The starting design is a 70-residue minibinder that sits against an archaeal AAA family ATPase, touching mostly loops and a few helical residues. All structures and binding outcomes described here come from computation, not measurement.

Target sequence: MAVLIVVGLARSGKDSVADYLAERHGFSKYVLSDVLAEELERRNEIASKENMNLLGDELRAKHGMAVIAERLLKKIREKGNLAIVGPRSIEEILAIRKKFPEAKIIEVRAAPEKRFERRSPLDPVEEKKFFERDSNDLEKKGLRKVLNKKDFLIENRGDLKGLHLKIESLVQNI

Starting design: MKKTATKKQVIKYAKIFFEKYKKGEYTPEQLNNQDYESASDMPFYYIKKFLKENPDKIGDIEALKEYLDQ

The predicted pose of the binder on its target:
Amino acid sequence: MAVLIVVGLARSGKDSVADYLAERHGFSKYVLSDVLAEELERRNEIASKENMNLLGDELRAKHGMAVIAERLLKKIREKGNLAIVGPRSIEEILAIRKKFPEAKIIEVRAAPEKRFERRSPLDPVEEKKFFERDSNDLEKKGLRKVLNKKDFLIENRGDLKGLHLKIESLVQNI
Amino acid sequence: MKKTATKKQVIKYAKIFFEKYKKGEYTPEQLNNQDYESASDMPFYYIKKFLKENPDKIGDIEALKEYLDQ
Repeated sequence: MAVLIVVGLARSGKDSVADYLAERHGFSKYVLSDVLAEELERRNEIASKENMNLLGDELRAKHGMAVIAERLLKKIREKGNLAIVGPRSIEEILAIRKKFPEAKIIEVRAAPEKRFERRSPLDPVEEKKFFERDSNDLEKKGLRKVLNKKDFLIENRGDLKGLHLKIESLVQNI
Repeated sequence: MKKTATKKQVIKYAKIFFEKYKKGEYTPEQLNNQDYESASDMPFYYIKKFLKENPDKIGDIEALKEYLDQ
């Protein structure tokens, strides 16, 4: 059984990596931000990246730094391969590894301009504001510490074929 | 393994996309290039599909509603 924790800055291609693992190697995919998006929809609020960040801050202040990961982990009942996408703090990594001690951290990295090109209508219009979220993730959420603990790096240069080849190489080494 | 979106969600988010399009803040071409990180991105997948099949109906919420009822 392989448990992969897929991390990276916004719009790095984390979802594309996890989707490929699910489609080609039978991984079950779980996304931390879906916990936030679902709650915002229950509140009849727009699930923008900004609103998800604000809700995430609220939940962590009330219930602890690992609350989102803990809620996601309660949904996981599979015994097969798992891809868990989007932790941004060491506390979340520790919570996942408490349940899955052998979980490996995969960083997905893409050029800033490529990440900005992939934005949704819910992301900031201004390029500068989009990248201010990178600083918040790295410094305030703790993502820099998570990335420093990565076991593997996948550089997403924009071509899908190249990305899939890198994922295949990674799968052979785990 | 992407989640589906409800008709209500698609209509709600289409209004956001159409408003931004009118303001020049977002384009159908950018929608084609979008990354789909979470369930909240999935309504835009269906809006993209609608516009691919109905390129002259950007901003037409009633046409989108009919499309989603099919």

The binder's first helix lies across target Ile46, Pro121 and Leu122. The loop between its second and third helices reaches the basic target residues Arg11, Lys14 and Lys49, while its third helix touches Arg11 and the stretch from Ser120 to Leu122. Each candidate applies one or more swaps to the baseline, the best design so far.

## Candidate 1

Problem: Binder Tyr13 hydrogen-bonds to target Glu41 and Ala47, and binder Glu37 forms salt bridges with target Lys14 and Lys49. Is Y13N + E37T a predicted gain, loss, or wash?

Solution: A large loss. No reliable binding pose emerges. Removing an aromatic ring and a negative charge probably weakens two separate patches, though neither swap can be singled out.

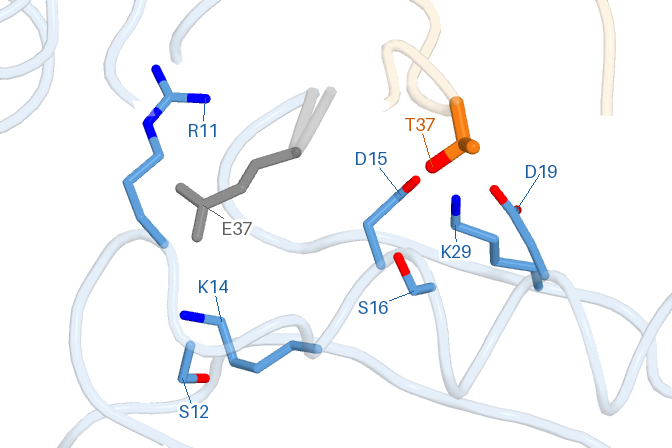
E37T is overlaid on the baseline pose near target Arg11, Lys14 and Asp15, with the old side chain gray, the new one orange and target residues blue. Here and below, any dashes link polar atoms that lie close in one sampled model; some don't hold up in repeat predictions, and the text doesn't count them.

## Candidate 2

Problem: Binder Gln34 rests against target Ser120, and binder Glu37 faces the basic patch. Suppose Q34H + E37K is present. Would the design be predicted to bind more poorly?

Solution: Yes, far more poorly. Its placement becomes uncertain, plausibly because the new lysine brings positive charge toward target Arg11, Lys14 and Lys49. The histidine may also contribute.

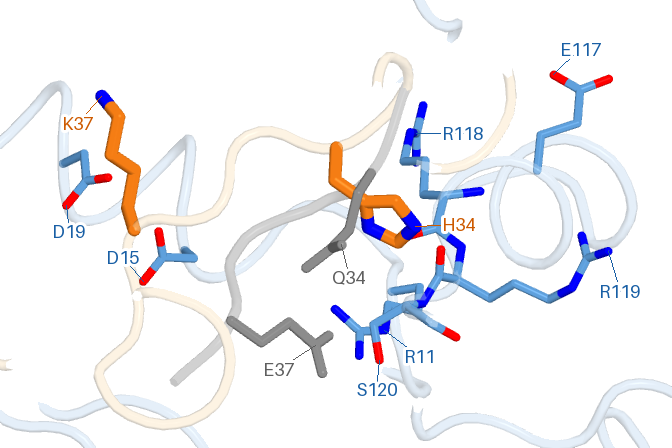
Q34H + E37K is overlaid on the baseline pose near target Arg11, Asp15 and Ser120.

## Candidate 3

Problem: Binder Leu31 touches target Pro121, and binder Gln34 touches target Ser120. Is modelled binding worse or better with L31A + Q34N?

Solution: Much worse, with no dependable complex to inspect. Both side chains get shorter, which may loosen the fit or leave the binder's own loop less supported.

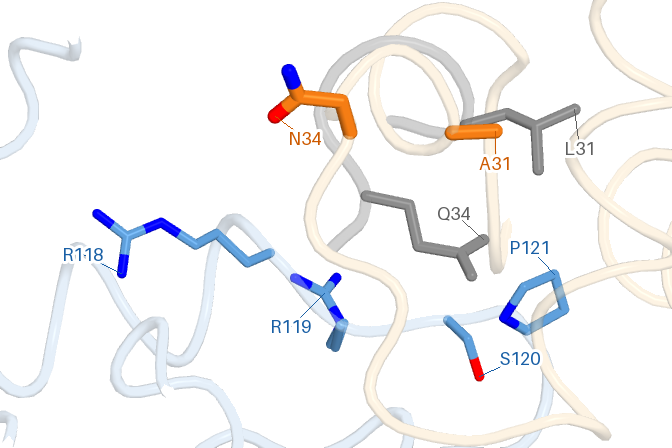
L31A + Q34N is overlaid on the baseline pose beside target Ser120 and Pro121.

## Candidate 4

Problem: Binder Lys12, in the first helix, pairs with target Glu41 and leans on Ile46. How does K12Q change predicted affinity?

Solution: It probably leaves it about unchanged, and the baseline stays. Glutamine loses the salt bridge but still touches target Ile46, while binder Lys8 gains a hydrogen bond to target Asn44. The bridge appears dispensable here.

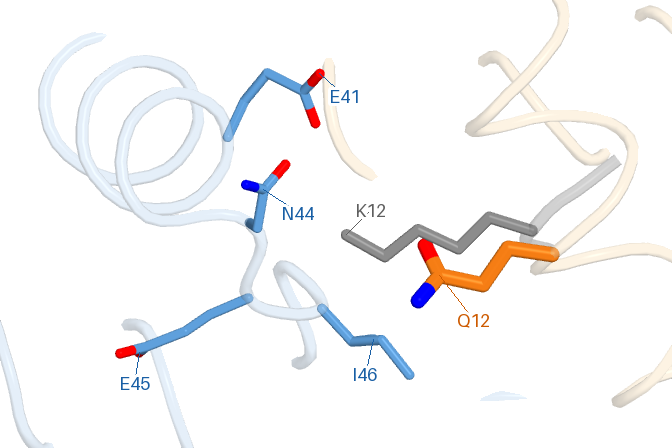
K12Q is shown with target Glu41, Asn44 and Ile46.

## Candidate 5

Problem: Binder Lys12 pairs with target Glu41. Binder Tyr26, in a loop, lies along target Arg119 to Pro121 and hydrogen-bonds to the Arg119 backbone. Is K12Q + Y26V a computed gain, loss, or wash?

Solution: A large loss, leaving no trustworthy pose. Since K12Q alone is tolerated, Y26V is the likely cause: valine has neither tyrosine's reach nor its hydroxyl.

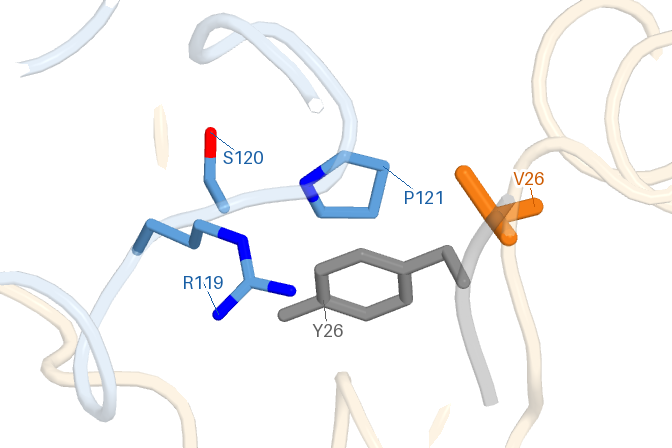
Y26V is shown with target Arg119, Ser120 and Pro121.

## Candidate 6

Problem: Suppose K12N + Y26F replaces the same binder residues, the partners of target Glu41 and Arg119. Would poorer binding be expected?

Solution: Yes, far poorer, and the binder's position is unresolved. Phenylalanine keeps the ring but lacks the hydroxyl, suggesting that tyrosine's hydrogen bond matters, although K12N could share responsibility.

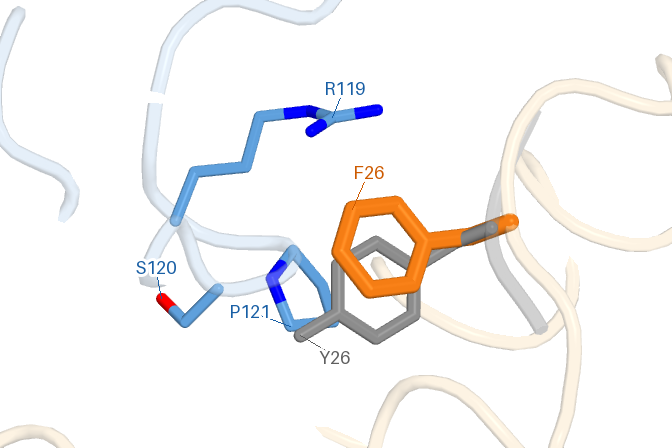
Y26F appears beside target Arg119, Ser120 and Pro121.

## Candidate 7

Problem: Binder Tyr26 bonds to the backbone of target Arg119, and binder Ser40, in the third helix, to that of target Ala47. Is predicted binding worse or better with Y26R + S40W?

Solution: Far worse. No convincing arrangement is found. Arginine may be unwelcome beside target Arg119, and tryptophan may be too bulky for serine's place.

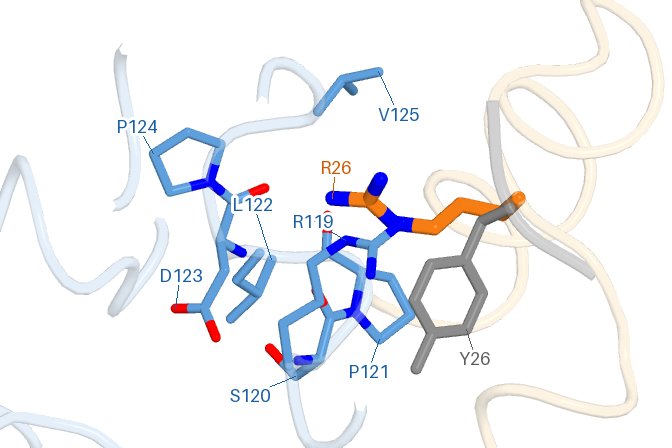
Y26R is overlaid on the baseline pose along target Arg119 to Val125.

## Candidate 8

Problem: Binder Tyr13 contacts target Glu41, Ile46, Ala47 and Leu122, while binder Glu37 pairs with the target's lysines. How does Y13L + E37H change computed affinity?

Solution: It probably lowers it sharply. The pose is unreliable, but chemistry suggests why: leucine cannot make tyrosine's hydrogen bonds, and histidine cannot supply glutamate's charge.

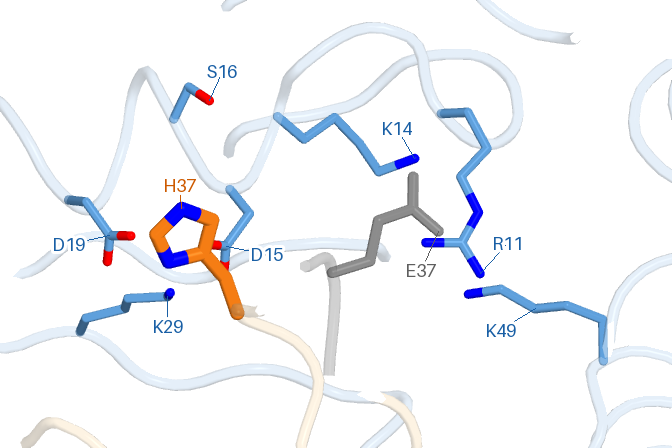
E37H is overlaid on the baseline pose near target Arg11, Lys14 and Lys49.

## Candidate 9

Problem: Binder Gln34 sits in a loop against target Ser120. Is Q34Y a predicted gain, loss, or wash?

Solution: A wash, so it is not kept. Tyrosine still touches target Ser120, suggesting room for a larger side chain. Elsewhere, binder Glu37 gains a salt bridge to target Arg11, while binder Tyr13 loses its hydrogen bonds.

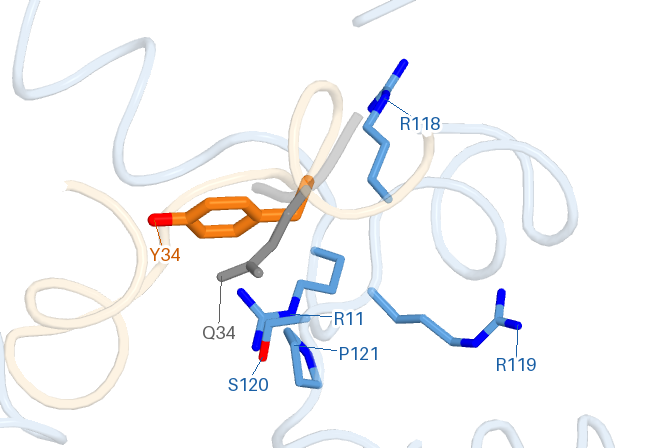
Q34Y is shown with target Arg11, Arg119 and Ser120.

## Candidate 10

Problem: Binder Lys12 pairs with target Glu41, and binder Gln30, in the second helix, only grazes target Arg119. Suppose K12D + Q30D is present. Would modelled binding be poorer?

Solution: Yes, poorer. Binder Asp30 gains a salt bridge to target Arg119, but the bridges to target Glu41 and Lys49 disappear. Placing an acid near target Glu41 may cost more than the new pairing returns.

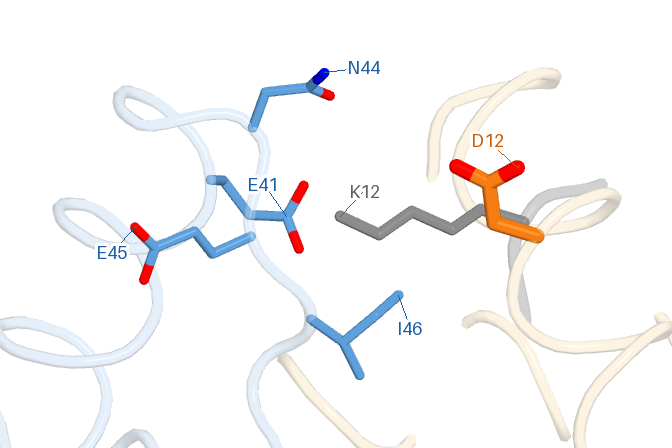
K12D is shown with target Glu41, Glu45 and Ile46.

## Candidate 11

Problem: Binder Asp35, a loop residue, uses its backbone to hydrogen-bond with target Arg11 and Arg118. Is predicted binding worse or better with D35N?

Solution: Better, and D35N enters the baseline. Asparagine keeps those bonds and adds side-chain ones to target Arg11 and Asp15, while binder Asp41 gains one to target Ser120. In this setting, a neutral amide may suit the nearby target acid.

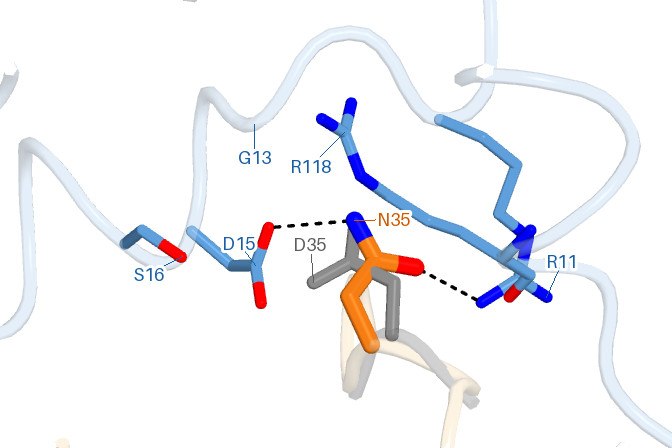
D35N is shown with target Arg11, Asp15 and Arg118.

## Candidate 12

Problem: Binder Lys12 pairs with target Glu41, and binder Asn35 bonds to target Arg11 and Asp15. How does K12R + N35D change expected affinity?

Solution: It probably lowers it. Arginine keeps the salt bridge and adds hydrogen bonds to target Asn44, but aspartate gives up the amide's bonds. Undoing the preceding swap may explain the decline, though arginine's own effect is not isolated.

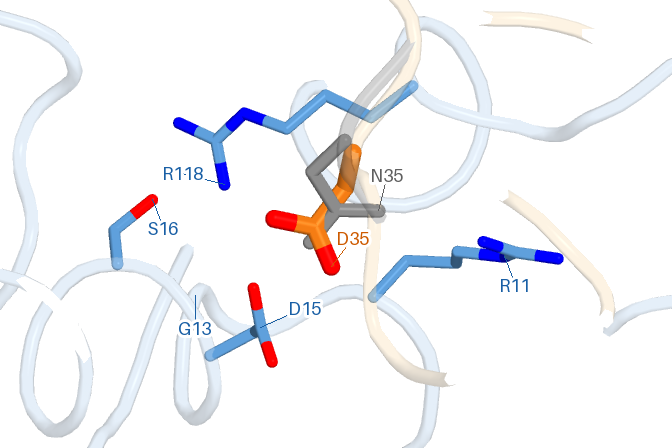
N35D is shown with target Arg11, Asp15 and Ser16.

## Candidate 13

Problem: The backbone of binder Tyr36 bonds to target Asp15, and binder Glu37 pairs with target Lys14. Is Y36L + E37R a modelled gain, loss, or wash?

Solution: A large loss, with no settled pose. Charge reversal beside the basic patch is a plausible cause, and losing the neighboring ring may add to it.

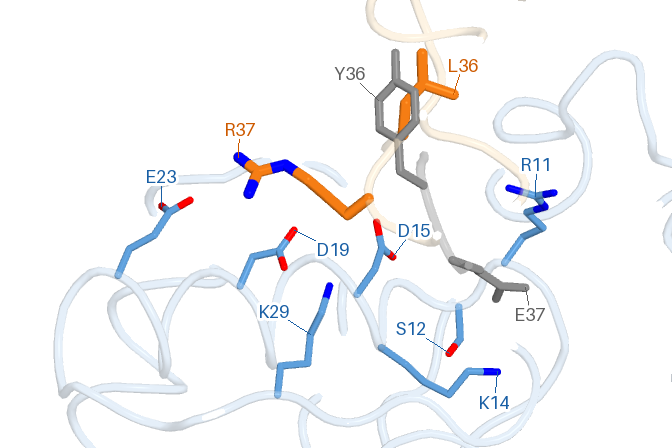
Y36L + E37R is overlaid on the baseline pose near target Arg11, Lys14 and Asp15.

## Candidate 14

Problem: Binder Asp41, in the third helix, forms salt bridges with target Arg11 and Lys49 and a hydrogen bond with Ser120. Suppose D41S is present. Would predicted binding be poorer?

Solution: Yes, much poorer. This swap alone leaves the binder without a credible placement. Serine can hydrogen-bond but is short and neutral, so the carboxylate appears to be an anchor.

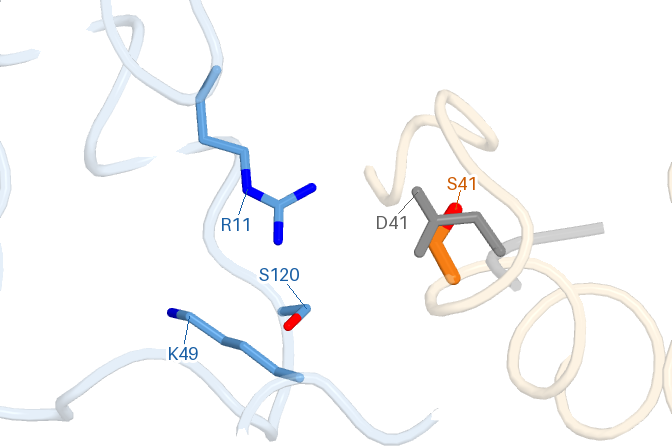
D41S is shown with target Arg11, Lys49 and Ser120.

## Candidate 15

Problem: Binder Lys20, in the first helix, bonds to the backbone of target Pro121, and binder Gln34 touches target Ser120. Is computed binding worse or better with K20L + Q34I?

Solution: Better, and both swaps join the baseline. Leucine rests on target Pro121 and isoleucine on Ser120, while the side chain of binder Asn35 trades target Arg11 and Asp15 for Ser16. Nonpolar cover probably suits this proline-containing loop, but neither swap earns separate credit.

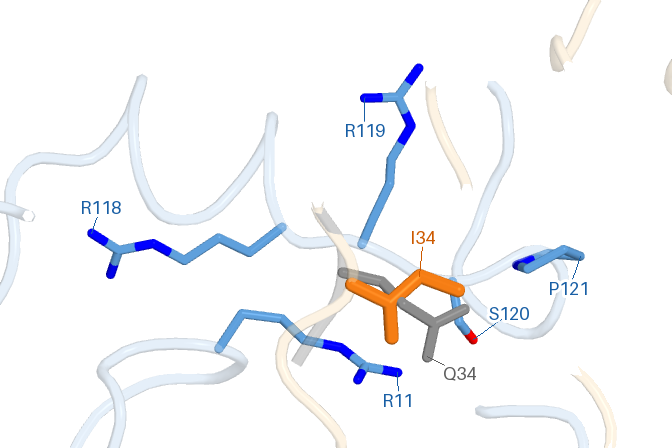
Q34I is shown with target Arg119, Ser120 and Pro121.

## Candidate 16

Problem: Binder Tyr13 spans target Glu41, Ile46, Ala47 and Leu122, and binder Asp41 holds target Arg11 and Ser120. How does Y13H + D41T change predicted affinity?

Solution: It probably lowers it greatly. Histidine retains only target Leu122, and threonine scarcely reaches the aspartate's partners. Lost reach and lost charge likely compound each other.

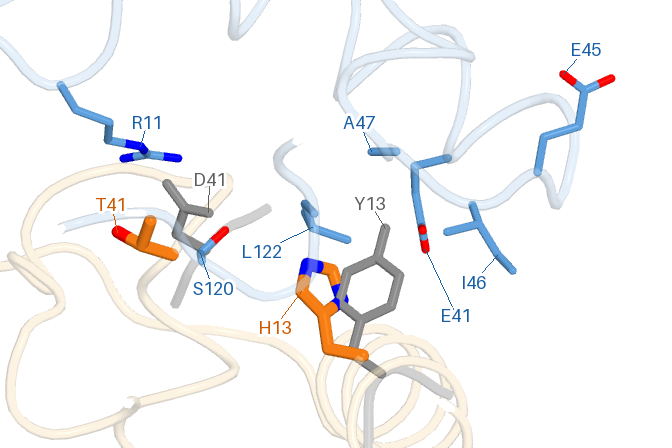
Y13H + D41T is shown with target Arg11, Glu41, Ile46, Ser120 and Leu122.

## Candidate 17

Problem: Binder Tyr13 bonds to target Glu41 and Ala47, and binder Glu25, in a loop, touches target Val125. Is Y13N + E25D an expected gain, loss, or wash?

Solution: A loss. Aspartate still touches target Val125, but asparagine merely brushes Leu122, and binder Lys12 loses its salt bridge. The contacts point toward Y13N without proving it responsible.

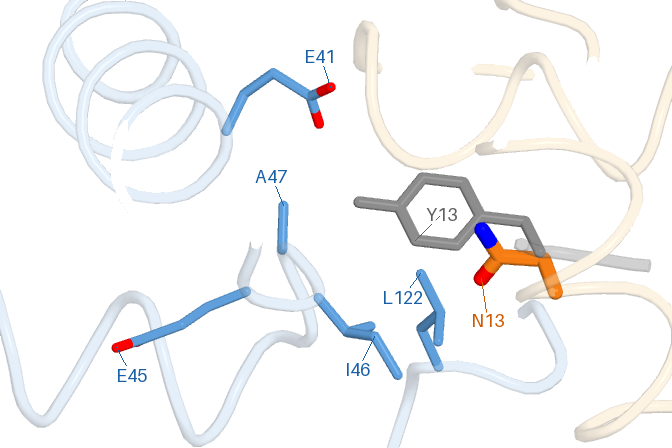
Y13N is shown with target Glu41, Ile46, Ala47 and Leu122.

## Candidate 18

Problem: Binder Ile16, in the first helix, touches target Ile46, and binder Asn35 bonds to target Arg11, Ser16 and Arg118. Suppose I16V + N35D is present. Would modelled binding be poorer?

Solution: No, better, and both swaps are kept. Valine still touches target Ile46. Aspartate retains asparagine's bonds, rests against target Arg11 and adds a hydrogen bond to the Gly13 backbone. Backbone amides suit a carboxylate, but given candidates 11 and 12, either the preference at position 35 depends on its surroundings or valine supplies the gain.

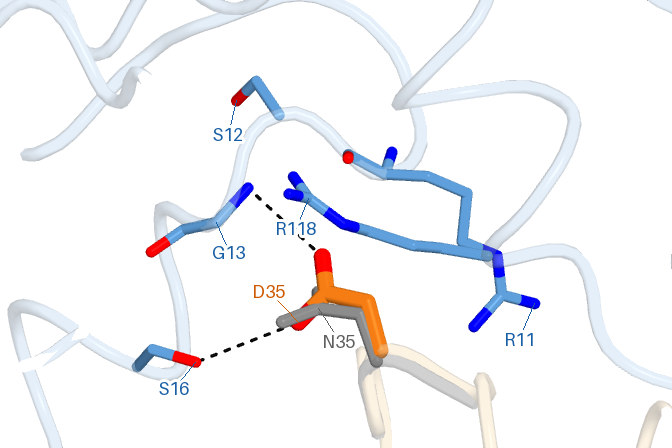
N35D is shown with target Arg11, Gly13, Ser16 and Arg118.

## What the target wants

Candidate 18 is the best overall, with predicted binding far better than the start. It carries I16V + K20L + Q34I, position 35 having returned to aspartate.

Final design: MKKTATKKQVIKYAKVFFELYKKGEYTPEQLNNIDYESASDMPFYYIKKFLKENPDKIGDIEALKEYLDQ

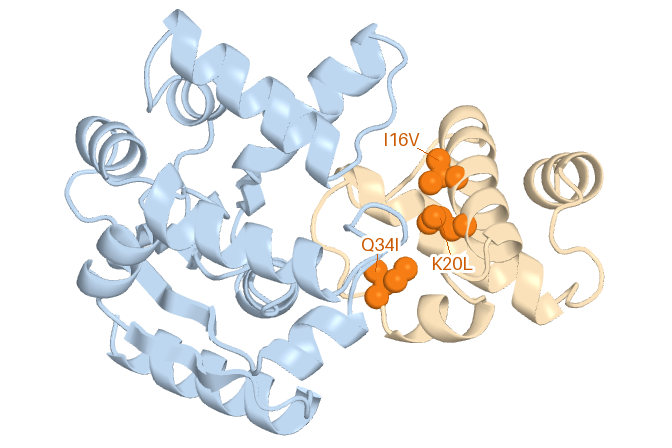
The final complex has the target in pale blue and the binder in pale orange, with side chains that differ from the start as orange spheres.

The predictions favor acids at binder positions 37 and 41, facing target Arg11, Lys14 and Lys49. The evidence is most direct for Asp41, since Glu37 changes only alongside other swaps. They also favor tyrosines at binder positions 13 and 26, each combining ring packing with hydrogen bonds, though this too rests on paired swaps.

Around target Ser120 to Leu122, the favored surface is nonpolar, supplied by binder Leu20 and Ile34 alongside the unvaried Phe17 and Phe44. Valine suffices at binder position 16, and position 12 accepts lysine or glutamine. Binder position 35 holds target Arg11 and Arg118 through its backbone with either aspartate or asparagine.

The predictions argue against neutral or positive residues at binder position 37, small neutral ones at 41, and replacing Tyr13 or Tyr26, even with another aromatic. More tentatively, they disfavor an acid at position 12 and shortening positions 31 and 34 together.